# Side chains at the interface: a minibinder for a Bacillus capsid protein

The target is a putative minor capsid protein from Bacillus.

Target sequence: MVKPIPIQLLIHSVQYEEFKGSGSFGDEWEASKALTNVRVEAPTTLQRTETREDKVAQAILFYDCALSNPKNIQFKENDKITFNNKTMYVKTVDPIYGFTLHHYELVLV

Starting binder sequence: GKEEEEAEELFEWIKEALEQKSFSLAILLIRFIDVKHKKGMYNFLMRIIKYAEKKGIKMDEDLREALQYKLAEIEKEQ

This is the structural model for those sequences.
Amino acid sequence: MVKPIPIQLLIHSVQYEEFKGSGSFGDEWEASKALTNVRVEAPTTLQRTETREDKVAQAILFYDCALSNPKNIQFKENDKITFNNKTMYVKTVDPIYGFTLHHYELVLV
Amino acid sequence: GKEEEEAEELFEWIKEALEQKSFSLAILLIRFIDVKHKKGMYNFLMRIIKYAEKKGIKMDEDLREALQYKLAEIEKEQ
Repeated sequence: MVKPIPIQLLIHSVQYEEFKGSGSFGDEWEASKALTNVRVEAPTTLQRTETREDKVAQAILFYDCALSNPKNIQFKENDKITFNNKTMYVKTVDPIYGFTLHHYELVLV
Repeated sequence: GKEEEEAEELFEWIKEALEQKSFSLAILLIRFIDVKHKKGMYNFLMRIIKYAEKKGIKMDEDLREALQYKLAEIEKEQ
């Protein structure tokens, strides 16, 4: 994939908090920032089935490396995503390559 | 024309998504398809299926459902 995801599909904004780690007071996250030009979709049947034994997948998020902002985010498990006042957590980070790194697909629980 | 160029670009996108096994992206792109051009849409969907078969790409249940839903939309609009 050389071209970015069509901008007409990247209509959502979410709040993102990077996971810092577990400390003495429980889990901690960095300050919230907006991710723009992303797409939030319902999870696939497989994504729901694979996560059912722990926390069931609530959504999948598409982040395009060319069009989404801010740039150069290093997504990781337990990052926090809030969309439409619903707080979810990154369960998997799937980097998708075309010629180079093209976009991320995040399964949210 | 411009519509034909856009359809070919969309097909190339779906083809690349299938090759990278990004079935979630392929499903999203298929849902983006405008059904107003019914005969062209049927041929377009059949090209996707034939491409997956040619490359030995096993489509998952959700991708098959997205394709079947679009085919049903074409029949409904007749």

Every structure here is computed, and every binding outcome is inferred from those structures rather than measured.

## 1. Positions 32 and 62

What happens when the binder has tyrosine in place of Phe32 and alanine in place of Asp62?

Prediction: The pair is predicted to be tolerated, and the starting design remains the incumbent. On helix 2, Tyr32 still rests against target Leu9 and also reaches Gln8. On helix 4, Ala62 keeps touching target Thr44 but loses aspartate's hydrogen bonds to Thr45, which suggests that those bonds are dispensable.

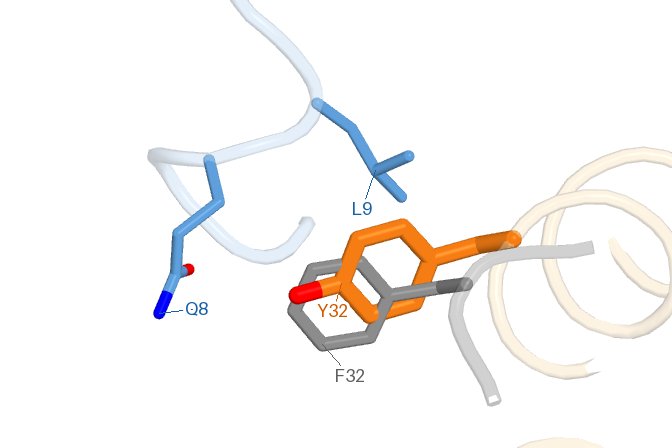
Tyrosine (orange, new) in place of Phe32 (gray, old), with target Gln8 and Leu9 in blue. The close-ups each come from a single predicted structure, whose polar contacts are dashed; the text counts only contacts that most of the models share.

## 2. Positions 9, 25 and 32

What about asparagine in place of Glu9, arginine in place of Leu25 and leucine in place of Phe32?

Prediction: This candidate is predicted to bind more weakly. It cannot be placed reliably, so only the old contacts offer clues. Glu9 forms a salt bridge with target Lys3, Leu25 nestles among target Met1, Ile5 and Phe62, and Phe32 meets target Leu9. Losing a charge pair or burying arginine could each be costly.

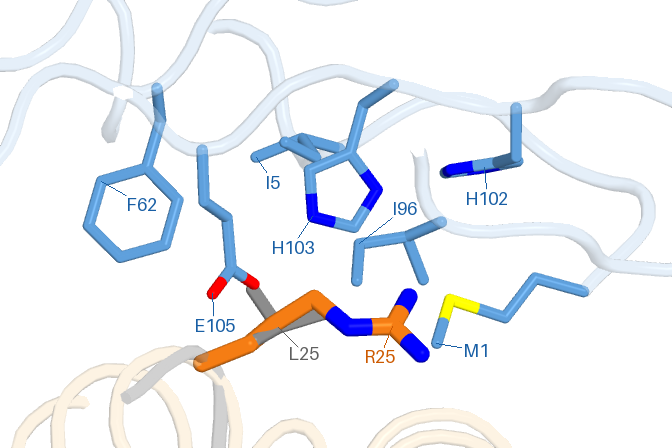
Arginine in place of Leu25, overlaid on the incumbent's pose near target Met1, Ile5 and Phe62.

## 3. Positions 13, 16 and 21

How does the binder fare with tyrosine in place of Trp13, glutamine in place of Glu16 and proline in place of Lys21?

Prediction: It is predicted to bind more tightly and becomes the incumbent. On helix 1, Trp13 spreads across the target's N-terminal segment and His102, whereas the smaller tyrosine leans on target Lys3 and hydrogen-bonds to the backbone of Pro4. Gln16 retains glutamate's bond to the backbone of target Met1. Pro21 makes no lasting contact but may stiffen its loop. Any of the three could be responsible.

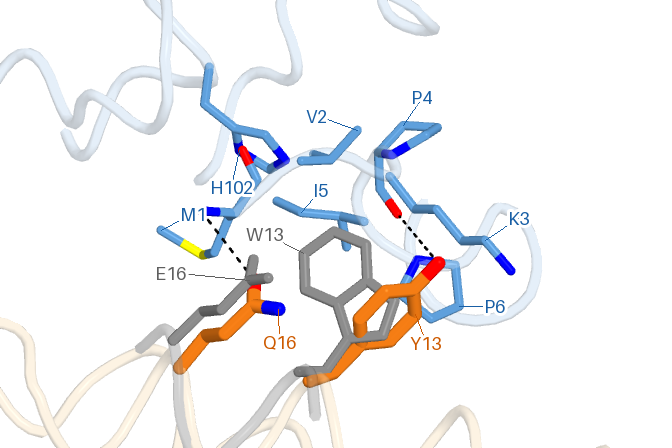
Tyrosine in place of Trp13 and glutamine in place of Glu16, with target Met1 through Pro6 and His102.

## 4. Positions 25 and 32

What follows from lysine in place of Leu25 and tryptophan in place of Phe32?

Prediction: These substitutions are predicted to weaken binding greatly. No dependable binding arrangement emerges. Lysine would bring charge to leucine's nonpolar site at target Met1, Ile5 and Phe62, while tryptophan might crowd phenylalanine's place beside target Leu9 and Arg39.

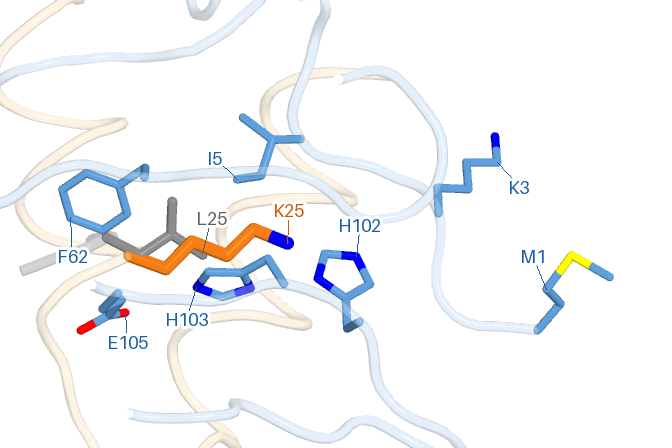
Lysine in place of Leu25, with target Met1, Ile5 and Phe62.

## 5. Positions 25 and 32

And if the choices are valine in place of Leu25 and methionine in place of Phe32?

Prediction: The candidate is predicted to bind much more weakly. Its position on the target is uncertain, although both side chains remain nonpolar. Hydrophobic character alone therefore seems insufficient: shape probably matters against target Ile5 and Phe62, against Leu9 and Arg39, or at both sites.

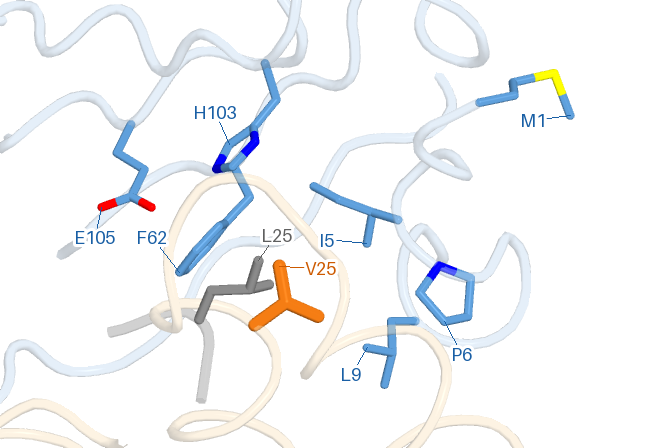
Valine in place of Leu25, with target Met1, Ile5 and Phe62.

## 6. Positions 20 and 23

What comes of leucine in place of Gln20 and lysine in place of Phe23?

Prediction: The pair is predicted to be advantageous and is carried forward. In the loop after helix 1, Gln20 touches target Met1 and Ile96; leucine lies against Val2 and Ile96, plausibly a better nonpolar match. Neither residue at position 23 steadily engages the target. Binder Gln16 gains a backbone hydrogen bond to target Lys3, while binder Glu9 loses its salt bridge and Tyr13 its backbone bond.

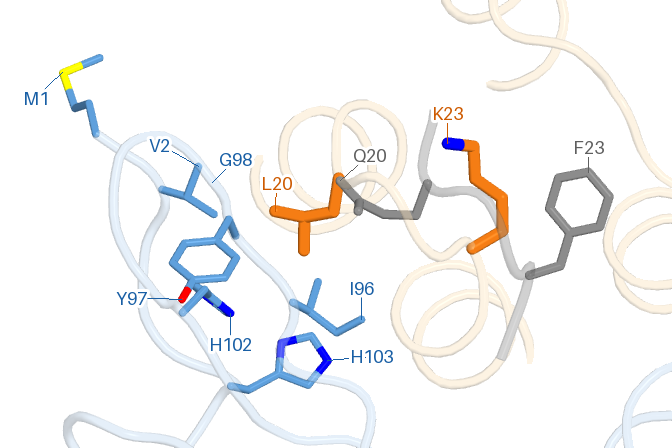
Leucine in place of Gln20 and lysine in place of Phe23, with target Met1, Val2 and Ile96.

## 7. Position 10

What does methionine in place of Leu10 do?

Prediction: This substitution is predicted to strengthen binding, giving a new incumbent. Neither side chain at this helix 1 position holds a contact with the target, and binder Asp62 loses a hydrogen bond to target Thr44. The contacts do not explain the gain.

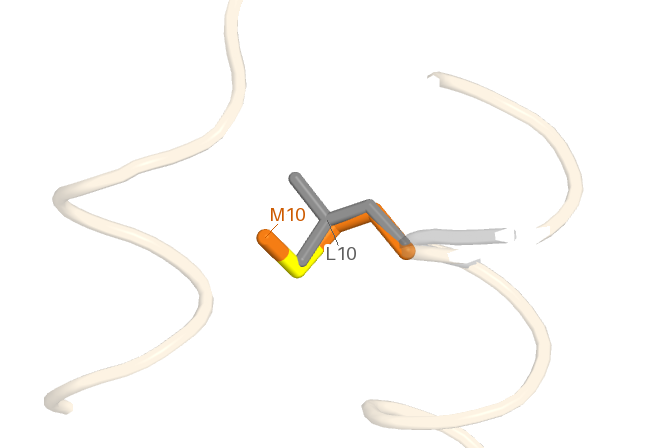
Methionine in place of Leu10, with no target residue near enough to draw.

## 8. Positions 13, 28 and 62

What should we expect from phenylalanine in place of Tyr13, aspartate in place of Leu28 and lysine in place of Asp62?

Prediction: The combination is predicted to be severely damaging. Its modelled placement is unreliable. In the incumbent, Leu28 on helix 2 meets target Leu9, Glu41 and Phe62, so aspartate would face nonpolar groups and a like charge. That is a plausible cause, but Tyr13 also loses its hydroxyl near target Lys3 and Pro6, and Asp62's bond to the backbone of target Leu46 is at risk.

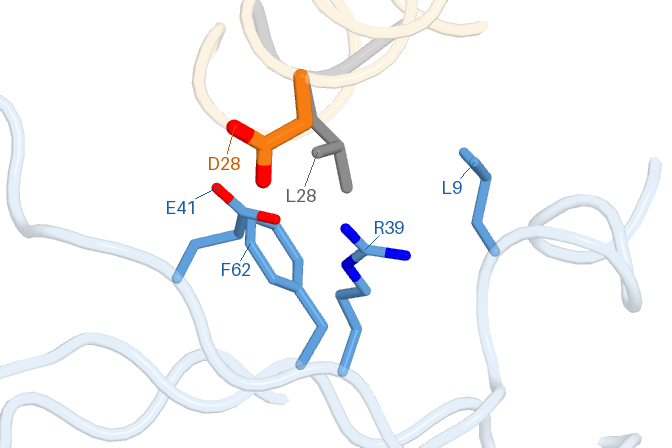
Aspartate in place of Leu28, overlaid on the incumbent's pose near target Leu9, Arg39, Glu41 and Phe62.

## 9. Positions 16, 24 and 62

How do isoleucine in place of Gln16, glycine in place of Ser24 and glutamate in place of Asp62 play out?

Prediction: Together they are predicted to weaken binding sharply. Ile16 still touches target Val2 and Lys3, but its side chain cannot bond to their backbone. On helix 2, Gly24 gives up serine's bonds to target Gln47 and Glu105. Glu62 stays beside target Thr44 without the backbone bond to Leu46. Losing hydrogen bonds at all three sites may account for the drop.

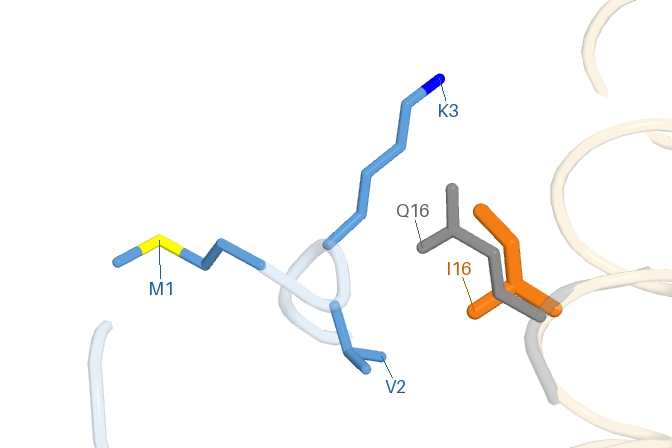
Isoleucine in place of Gln16, with target Met1, Val2 and Lys3.

## 10. Positions 11, 37 and 62

Where do leucine in place of Phe11, asparagine in place of His37 and serine in place of Asp62 lead?

Prediction: The candidate is predicted to bind more tightly and takes over as incumbent. Positions 11 and 37 have no persistent target partner before or after. Ser62 bonds to the backbone of target Gln47 instead of Leu46. Binder Ile27 and Leu28 now meet target Leu46, and binder Ser24 switches its bond from target Glu105 to Arg48. A small neutral residue at 62 may permit this fit, though its effect is not isolated.

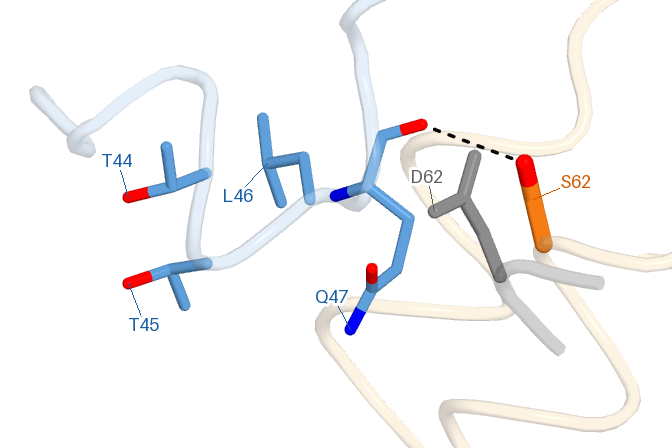
Serine in place of Asp62, with target Thr44, Thr45, Leu46 and Gln47.

## 11. Positions 24 and 75

What is the effect of glycine in place of Ser24 and lysine in place of Glu75?

Prediction: The pair is predicted to be highly damaging. Serine bonds to target Arg48 and sits against Phe62, whereas glycine only grazes Phe62 and Glu105 and may also loosen helix 2. Position 75 has no regular contact either way, making glycine the likelier cause. New bonds from binder Tyr13 to the target backbone evidently do not compensate.

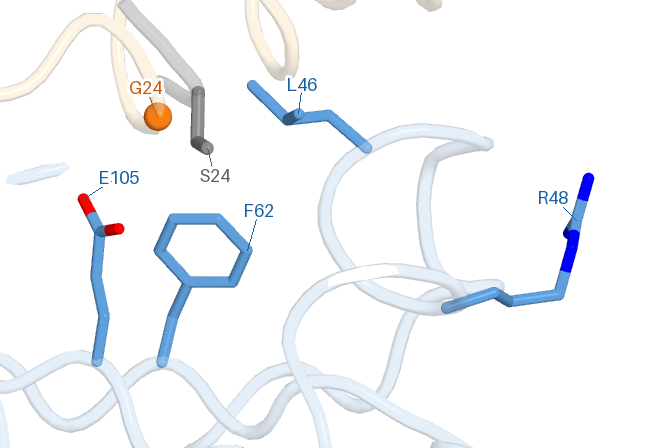
Glycine in place of Ser24, with target Leu46, Arg48, Phe62 and Glu105.

## 12. Positions 13, 16 and 27

What results from valine in place of Tyr13, isoleucine in place of Gln16 and phenylalanine in place of Ile27?

Prediction: This binder is predicted to bind far more weakly. Without a trustworthy model of its complex, explanations are tentative. Valine may fall short of target Lys3 and Pro6, isoleucine cannot make glutamine's backbone bond, and phenylalanine may be too bulky where Ile27 meets target Leu46.

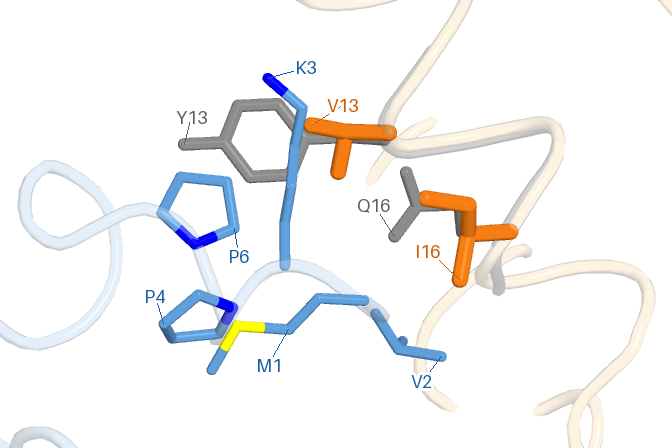
Valine in place of Tyr13 and isoleucine in place of Gln16, overlaid on the incumbent's pose near target Val2, Lys3 and Pro6.

## 13. Positions 16 and 65

How about leucine in place of Gln16 and threonine in place of Glu65?

Prediction: The substitutions are predicted to weaken binding by a large margin. Leu16 keeps contact with target Val2 but loses both the packing and the backbone bond at Lys3. On helix 4, Thr65 lacks glutamate's contact with target Gln47. Binder helix 2 also loses contacts with target Leu46 and Arg48. The glutamine amide looks valuable, though position 65 may contribute.

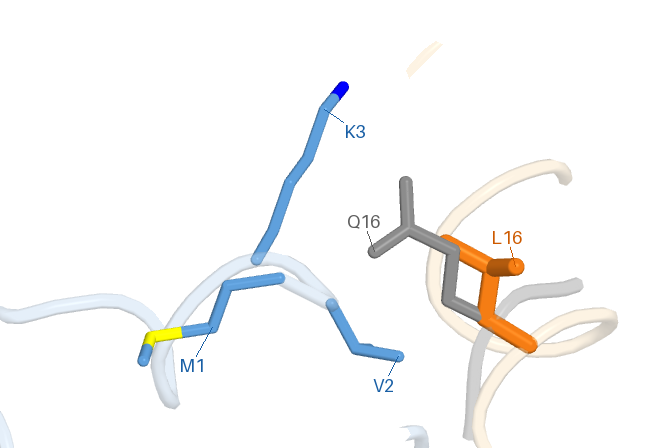
Leucine in place of Gln16, with target Met1, Val2 and Lys3.

## 14. Positions 41 and 64

What happens with alanine in place of Met41 and isoleucine in place of Arg64?

Prediction: The candidate is predicted to bind about as tightly as the incumbent, which stays. These positions, on helices 3 and 4, make no sustained target contact in either design, which probably explains their tolerance.

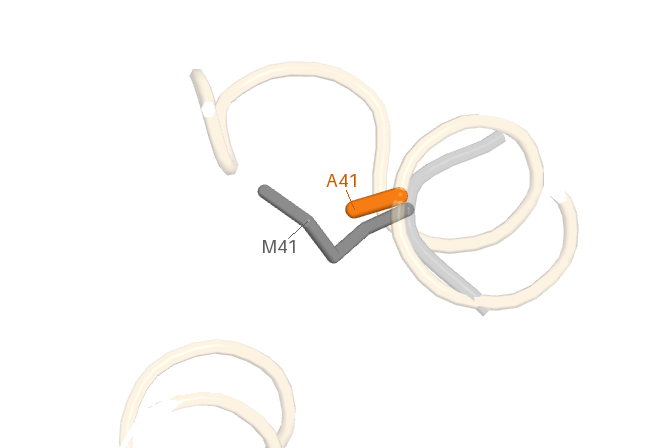
Alanine in place of Met41, with no target residue near enough to draw.

## 15. Positions 24, 32 and 61

What do glycine in place of Ser24, isoleucine in place of Phe32 and lysine in place of Glu61 bring?

Prediction: They are predicted to be very damaging. Gly24 again forfeits the bond to target Arg48 and scarcely reaches Phe62. Ile32 keeps target Leu9 but loses Arg39, whose flat guanidinium group may prefer an aromatic neighbor. Position 61 has no stable target contact before or after. Glycine is the recurring suspect, although it never appears alone.

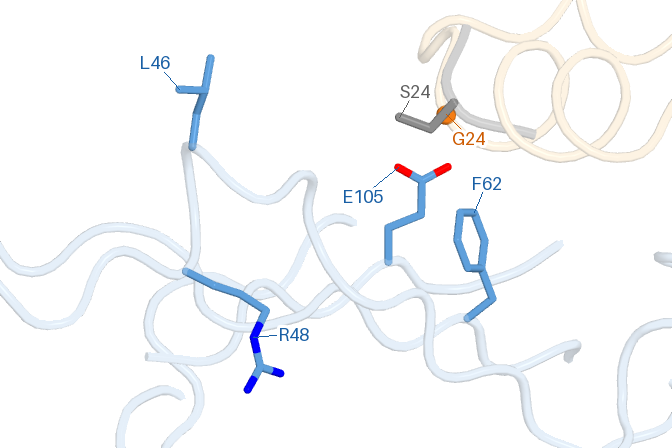
Glycine in place of Ser24, beside target Leu46, Arg48, Phe62 and Glu105.

## 16. Position 25

What does valine in place of Leu25 do on its own?

Prediction: It is predicted to weaken binding greatly. Valine retains leucine's partners, target Ile5 and His103, and even adds Phe62, while binder Leu28 loses its contact with that ring. These modest shifts do not fully explain so large an effect. The shorter, beta-branched side chain may fill the site poorly or destabilize helix 2.

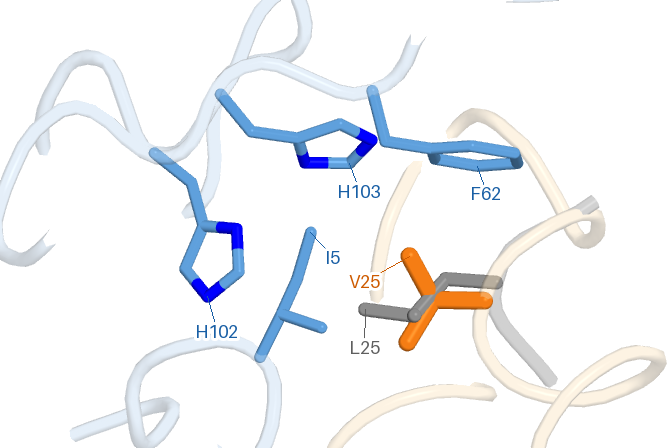
Valine in place of Leu25, with target Ile5, Phe62, His102 and His103.

## What this target wants

The best design is candidate 10, which includes the substitutions from candidates 3, 6 and 7 and is predicted to bind far more tightly than the start.

Final binder sequence: GKEEEEAEEMLEYIKQALELPSKSLAILLIRFIDVKNKKGMYNFLMRIIKYAEKKGIKMDESLREALQYKLAEIEKEQ

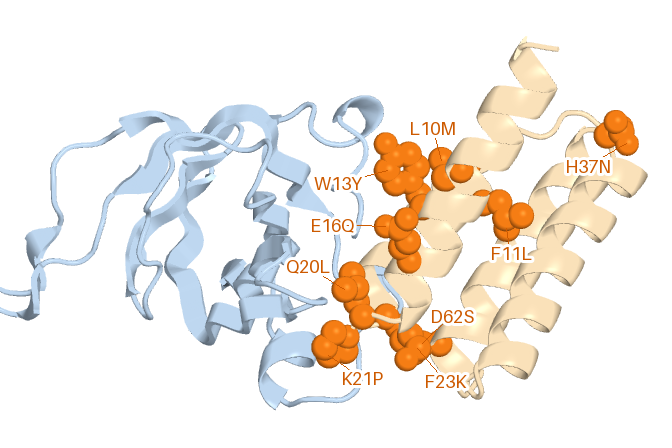
The final complex, with the target pale blue, the binder pale orange and side chains that differ from the start as orange spheres.

The predictions favor a closely fitted nonpolar face on binder helix 2. Leu25 meets target Ile5 and His103, and is the clearest preference because valine alone is so costly. Binder Ile27, Leu28 and Leu29 together cover target Pro6, Leu9, Leu46 and Phe62. An aromatic residue seems to suit position 32, beside target Leu9 and Arg39, with tyrosine tolerated.

Around that face, the favored designs have Tyr13 and a hydrogen-bonding Gln16 along the target's N-terminal segment, nonpolar Leu20 against target Ile96, and small, polar Ser24 bonding to target Arg48. Binder Ser62 and Glu65 engage target Gln47. These preferences rest on grouped substitutions, whereas Met10 is predicted to help by itself without a steady target contact.

The predictions argue against valine at binder position 25 and, less conclusively, against charge at 25 or 28, glycine at 24, and aliphatic side chains at 16.